User: The target is an Hpt domain-containing protein from Rhodobacterales.

Target sequence: MINWNKADELREDIGVDDFGEIVEVFLQEVEEELATLTDKPVAELPASMHFLKGSALNLGFEDFAEKCRQGERAANQIEISALLSCYNASKKQFLEKYQLD

Starting nanobody, numbered sequentially along the chain: QVQLVETGGGLVQPGGSLRLSCTASGFTDGPPYMNWVRQAPGKGLEWLSGIFTRPGVAYYADSVKGRFTISRDNAKNTLYLQMNSLQPDDTAVYFCAKPKRILAAFGGGGLEYDYWGQGTQVTVSS

All structures and binding outcomes here are computed predictions, not measurements. What do R101N and Y113F do together in the binder?

Expert: This mutant is less likely to bind, by the model. In the binder's CDR3 loop, Arg101 only grazes target His50 and Gly54, and Tyr113 has no consistent partner. The mutant cannot be placed reliably, which those sparse contacts do not explain. The starting design remains the baseline.

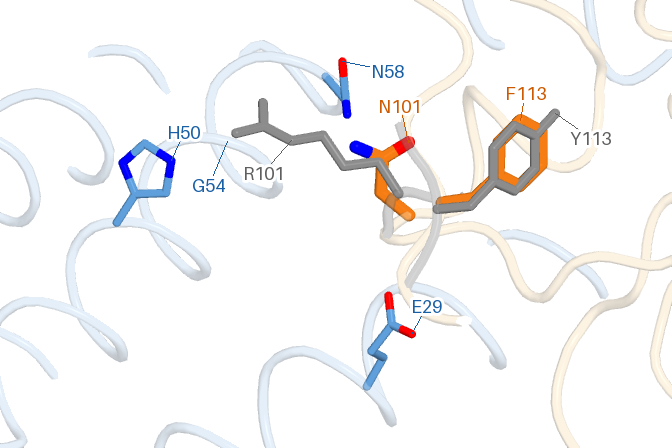
R101N and Y113F overlaid on the earlier pose, with old side chains gray, new ones orange, and target Glu29, His50, Gly54 and Asn58 blue. Only one of the repeated predictions is pictured each time, with dashes for its possible hydrogen bonds; a bond that most other predictions lack is treated as absent in the text.

User: What about A105G, also in CDR3?

Expert: The calculation strongly favors it, and it becomes the baseline. Neither alanine nor glycine here keeps contact with the target. Elsewhere, binder Phe52 gains packing against target Phe26, and binder Val57 against target Ile22. Target Glu29 now hydrogen-bonds to the backbone of binder Leu103 instead of to binder Tyr33. Glycine allows backbone angles that alanine resists, so it may let the loop settle more comfortably.

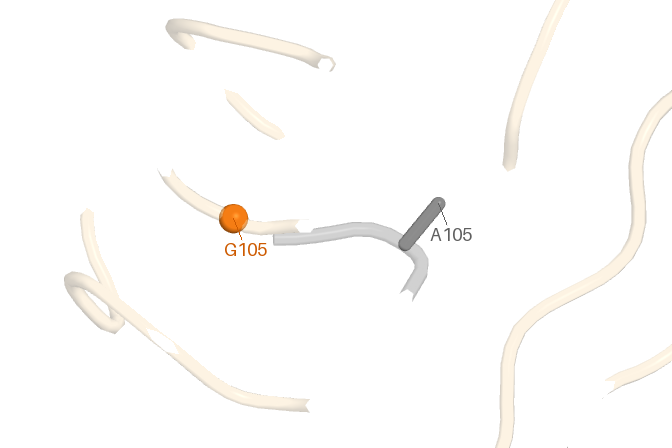
A105G, with the old binder laid onto the new pose.

User: How do R101N and G107L fare on that baseline?

Expert: They are expected to help, and both carry forward. In the baseline, binder Arg101 forms a salt bridge with target Glu33 and rests against target Phe51. Asn101 gives up the bridge but keeps the packing, adding hydrogen bonds to the target's Phe51 backbone and Ser55. Binder Leu107 reaches target Asp13, where glycine has no lasting contact, and binder Leu103 picks up target Leu10. Neither substitution can take sole credit, especially since R101N also appears in the disfavored first mutant.

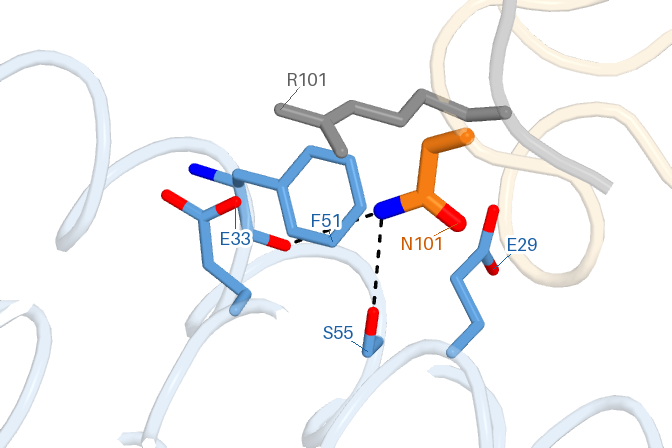
R101N beside target Glu29, Glu33, Phe51 and Ser55.

User: And Y59I with I102R?

Expert: That pair is expected to hurt badly. Binder Tyr59, in CDR2, lies against target Ile14 and Ile22 and hydrogen-bonds to the Ile14 backbone, which an isoleucine side chain cannot do. Binder Ile102 sits against target Phe26 and Glu29, with its backbone bonded to Glu29. The mutant has no dependable pose, and either substitution could be responsible.

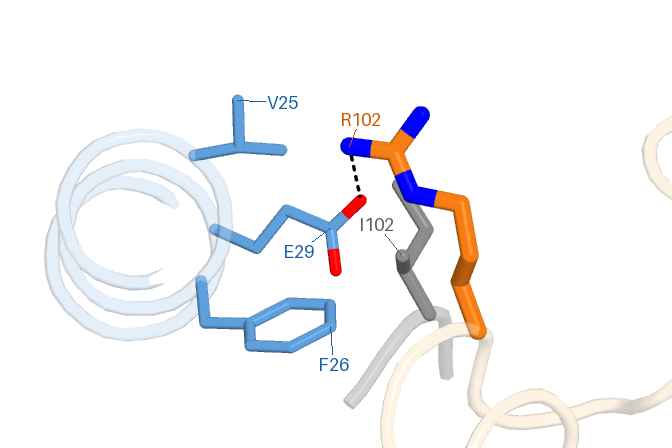
I102R near target Val25, Phe26 and Glu29.

User: What happens with F52R and L103V?

Expert: Binding becomes far less likely, by the model, and no convincing arrangement emerges. Binder Phe52 covers target Ile22, Val25 and Phe26, while binder Leu103 touches target Leu10, Phe26, Ser55, Asn58 and Leu59. Arginine would bring charge onto a greasy patch, and valine branches close to the backbone. Either could disturb the fit.

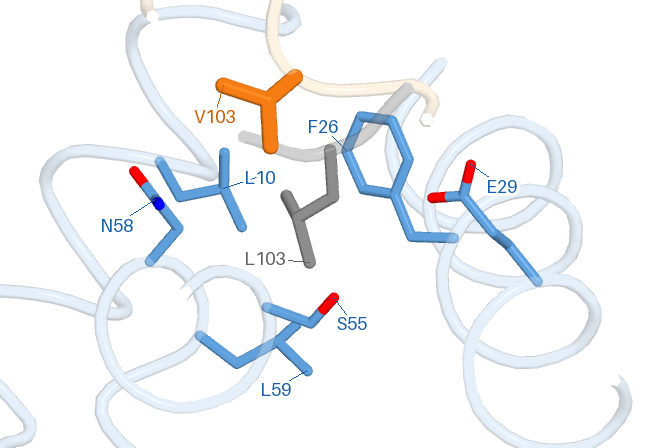
L103V overlaid on the earlier pose, among target Leu10, Phe26, Glu29, Ser55, Asn58 and Leu59.

User: How about F52H with I102L?

Expert: The calculation heavily disfavors this mutant and leaves its placement uncertain. Binder Phe52 and Ile102 both meet target Phe26. Histidine is more polar than phenylalanine, and leucine branches differently from isoleucine, so this patch may be sensitive to polarity, shape or both.

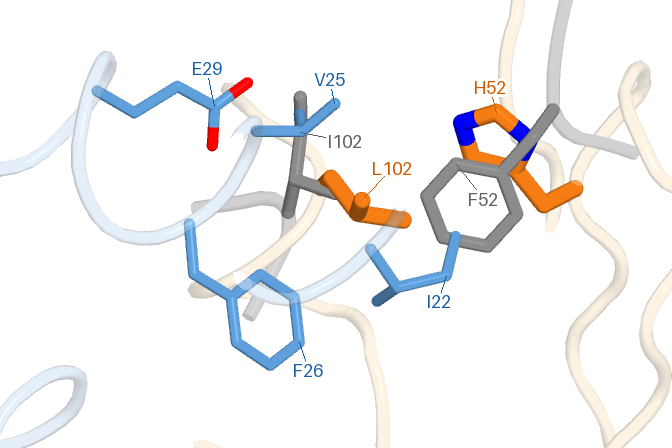
I102L and F52H with target Ile22, Val25, Phe26 and Glu29.

User: What does V57W do alone?

Expert: It is expected to hurt a great deal. Binder Val57, in CDR2, rests against target Asp18, and the tryptophan mutant finds no reliable pose. The much larger ring probably lacks room beside that target helix.

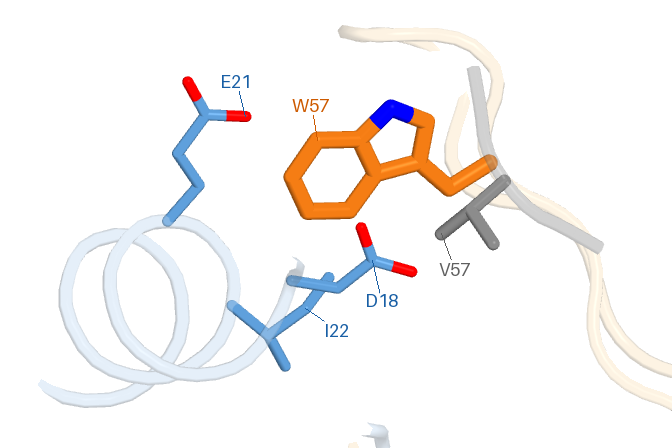
V57W beside target Asp18, Glu21 and Ile22.

User: And I102R by itself?

Expert: By the model, it is much less likely to bind. Binder Ile102 packs against target Phe26 and Glu29, whereas the arginine mutant cannot be positioned with confidence, even with binder Tyr59 intact. A nearby glutamate might seem to invite a positive charge, but compact hydrophobic packing appears to matter more.

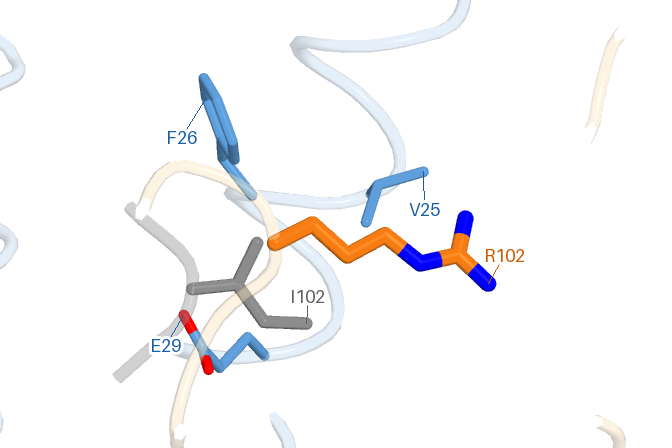
I102R overlaid on the earlier pose, with target Val25, Phe26 and Glu29.

User: What comes of L103A plus Y113F?

Expert: This mutant is favored by the calculation and becomes the baseline. Binder Ala103 lets go of target Leu10 and Leu59 but still touches Phe26 and Ser55, and its backbone now hydrogen-bonds to target Asn58 as well as Glu29. Binder Ile102 gains contact with target Val25, and binder Ala104 with target Gly54. A smaller side chain may let the loop sit closer. Binder position 113 has no steady contact before or after, though its contribution cannot be separated.

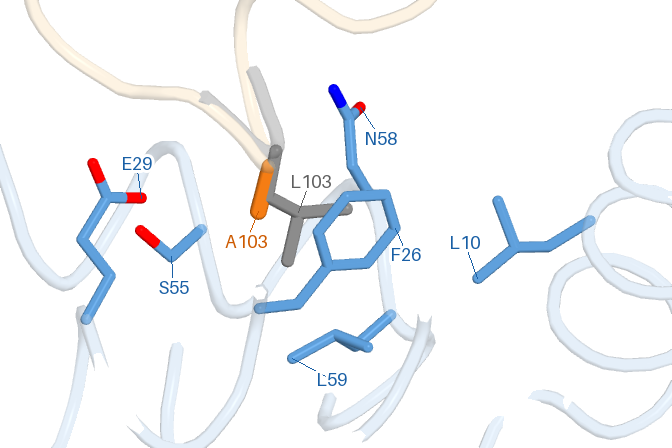
L103A among target Leu10, Phe26, Glu29, Ser55, Asn58 and Leu59.

User: Suppose N101Y is combined with A103L?

Expert: Together they are expected to hurt. Binder Tyr101 leans on target Glu29 and Phe51 but lacks asparagine's hydrogen bonds to Phe51 and Ser55. Binder Leu103 regains target Leu59 while losing the backbone bond to target Asn58, and binder Ala104 leaves target Gly54. The added packing seems not to repay the lost bonds.

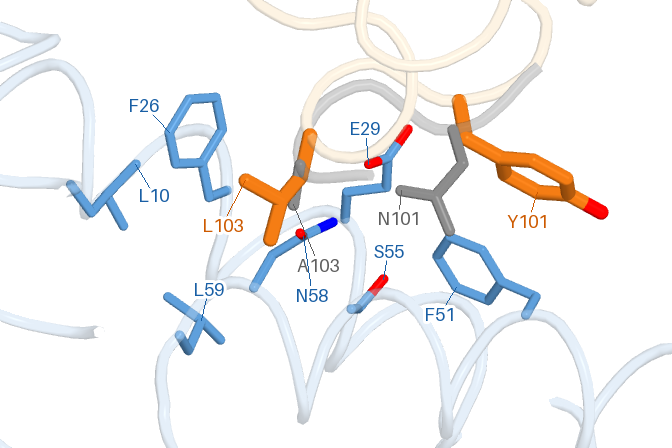
A103L and N101Y with target residues including Phe26, Glu29, Phe51, Ser55 and Asn58.

User: What about K100S and N101S?

Expert: The calculation disfavors them. Binder position 100 only brushes target Glu29 and Phe51, whether lysine or serine. Binder Ser101 keeps the packing on target Phe51 and the bond to target Ser55 but misses the Phe51 backbone, perhaps because it is shorter. Binder Ala103 also loses its bond to target Glu29, although binder Glu112 gains one to target His50.

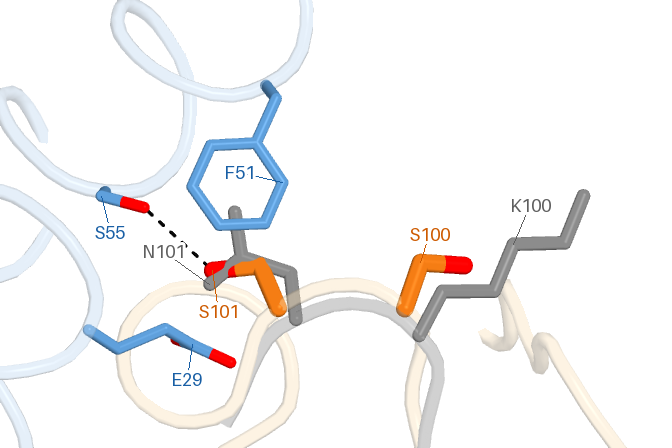
N101S and K100S near target Glu29, Phe51 and Ser55.

User: How does A103N with L107W turn out?

Expert: It is far less likely to bind, by the model. Binder Asn103 hydrogen-bonds to target Ser55 and Asn58 but loses alanine's contacts with Phe26 and Glu29. Binder Trp107 lies against target Leu10, Ile14 and Phe26, rather than Asp13 as leucine does. The pose shifts, bringing binder Tyr33 onto target Val25 and Glu29 while parting binder Phe52 from target Phe26 and binder Tyr59 from target Ile22. The new contacts apparently cost more useful ones.

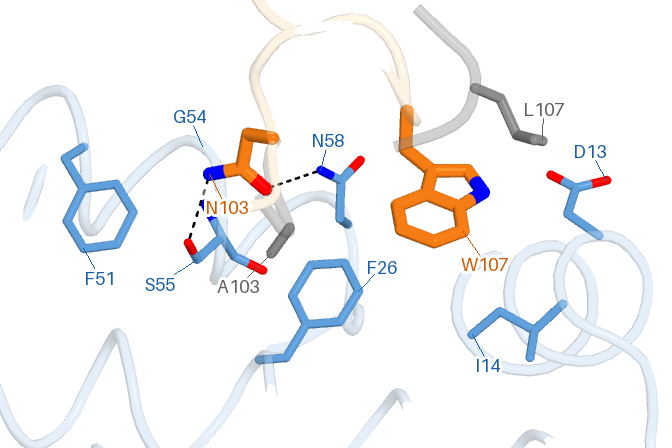
A103N and L107W with target residues including Asp13, Ile14, Phe26, Ser55 and Asn58.

User: And F52V with P55H, in CDR2?

Expert: These are strongly disfavored by the calculation, with no trustworthy pose. Binder Phe52 contacts target Ile22 and Phe26, and binder Pro55 nestles against target Asp18, Glu21 and Ile22. Valine may fall short of the patch, while histidine adds bulk and removes proline's backbone restraint.

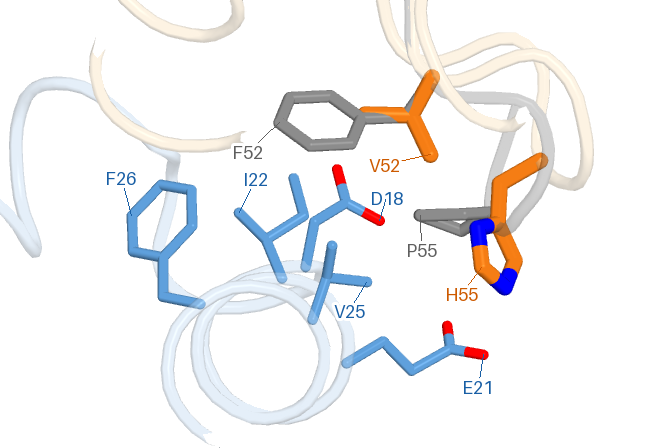
P55H and F52V overlaid on the earlier pose, with target Asp18, Glu21, Ile22, Val25 and Phe26.

User: What does A103N do on its own?

Expert: It is expected to hurt severely, even without L107W. Binder Asn103 again bonds to target Ser55 and Asn58, giving up the packing on Phe26 and the backbone bond to Glu29. Binder Phe52 leaves target Phe26, binder Ala104 leaves target Gly54, and binder Asn101 loses its bond to target Phe51. Since leucine is tolerated here, polarity is a likelier cause than size alone.

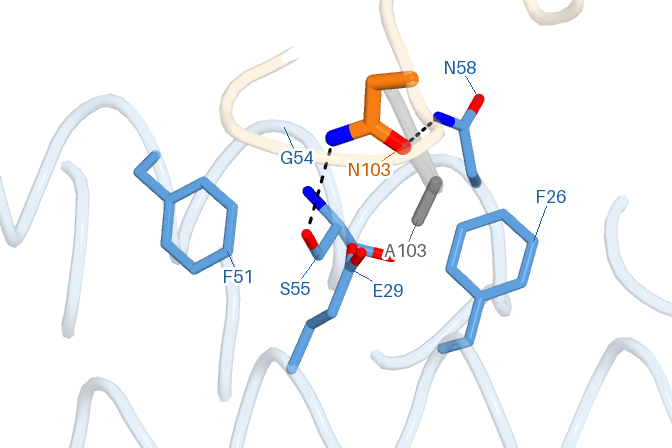
A103N among target Phe26, Glu29, Phe51, Gly54, Ser55 and Asn58.

User: What is the effect of F52Y and A104H?

Expert: The model makes this mutant much less likely to bind and cannot settle on a placement. Tyrosine adds a hydroxyl where binder Phe52 meets the nonpolar target Ile22 and Phe26. Histidine adds a ring where binder Ala104 lies against target Gly54. A buried hydroxyl or crowding could each explain the result.

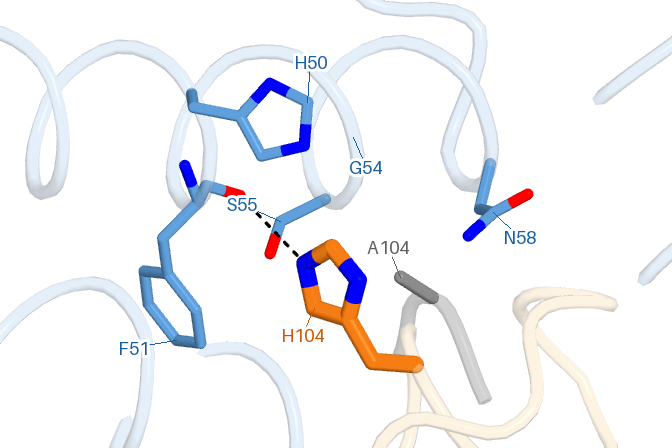
A104H near target His50, Phe51, Gly54, Ser55 and Asn58.

User: How about K100F with I102N?

Expert: The calculation disfavors the pair by a wide margin. Binder Phe100 packs against target His50 and Phe51, where lysine makes only glancing contact. Binder Asn102 keeps isoleucine's contacts with target Phe26 and Glu29 and adds a hydrogen bond to Glu29, but loses Val25. Burying an amide there may be costly, though K100F could also contribute.

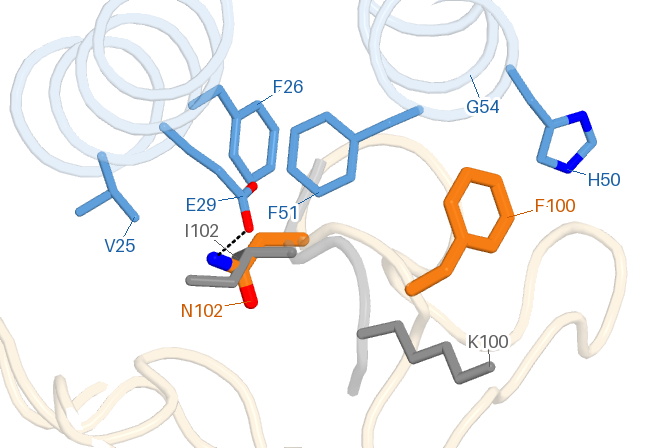
I102N and K100F with target Val25, Phe26, Glu29, His50, Phe51 and Gly54.

User: Which design is best overall, and what does this target want?

Expert: The best carries R101N, L103A, A105G, G107L and Y113F. By the model, it is far more likely to bind than the start, and its interface is confidently predicted.

Final sequence: QVQLVETGGGLVQPGGSLRLSCTASGFTDGPPYMNWVRQAPGKGLEWLSGIFTRPGVAYYADSVKGRFTISRDNAKNTLYLQMNSLQPDDTAVYFCAKPKNIAAGFLGGGLEFDYWGQGTQVTVSS

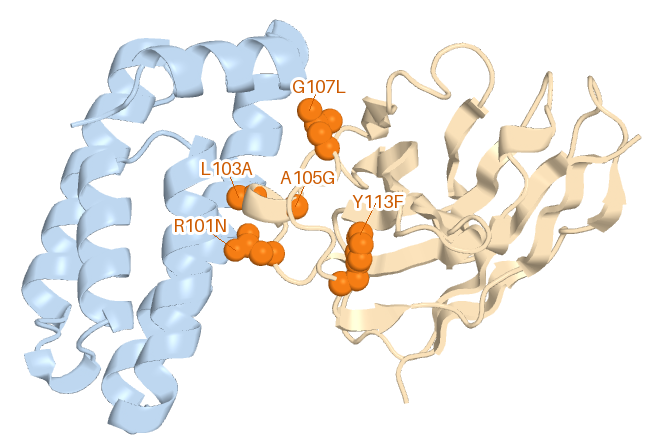
The final complex, with the target pale blue, the binder pale orange and side chains that differ from the start as orange spheres.

The predictions favor hydrophobic cover over target Ile14, Ile22, Val25 and Phe26, supplied by binder Pro32, Phe52, Tyr59, Ile102 and Phe106. Alongside, binder Pro55 and Val57 fit against target Asp18, binder Arg54 pairs with target Glu21, and binder Leu107 rests on target Asp13.

In the binder's CDR3, they favor glycine at 105, the clearest single gain. The preferred loop also has asparagine at 101, bonding to target Phe51 and Ser55, and alanines at 103 and 104, with the loop's backbone bonding to target Glu29 and Asn58.

They argue against arginine at binder position 102, asparagine at 103 and tryptophan at 57. Every mutant replacing binder Phe52 is also strongly disfavored, though each carries a second substitution. Extra hydrogen bonds or larger rings are not expected to help when they come at the expense of packing around target Val25 and Phe26.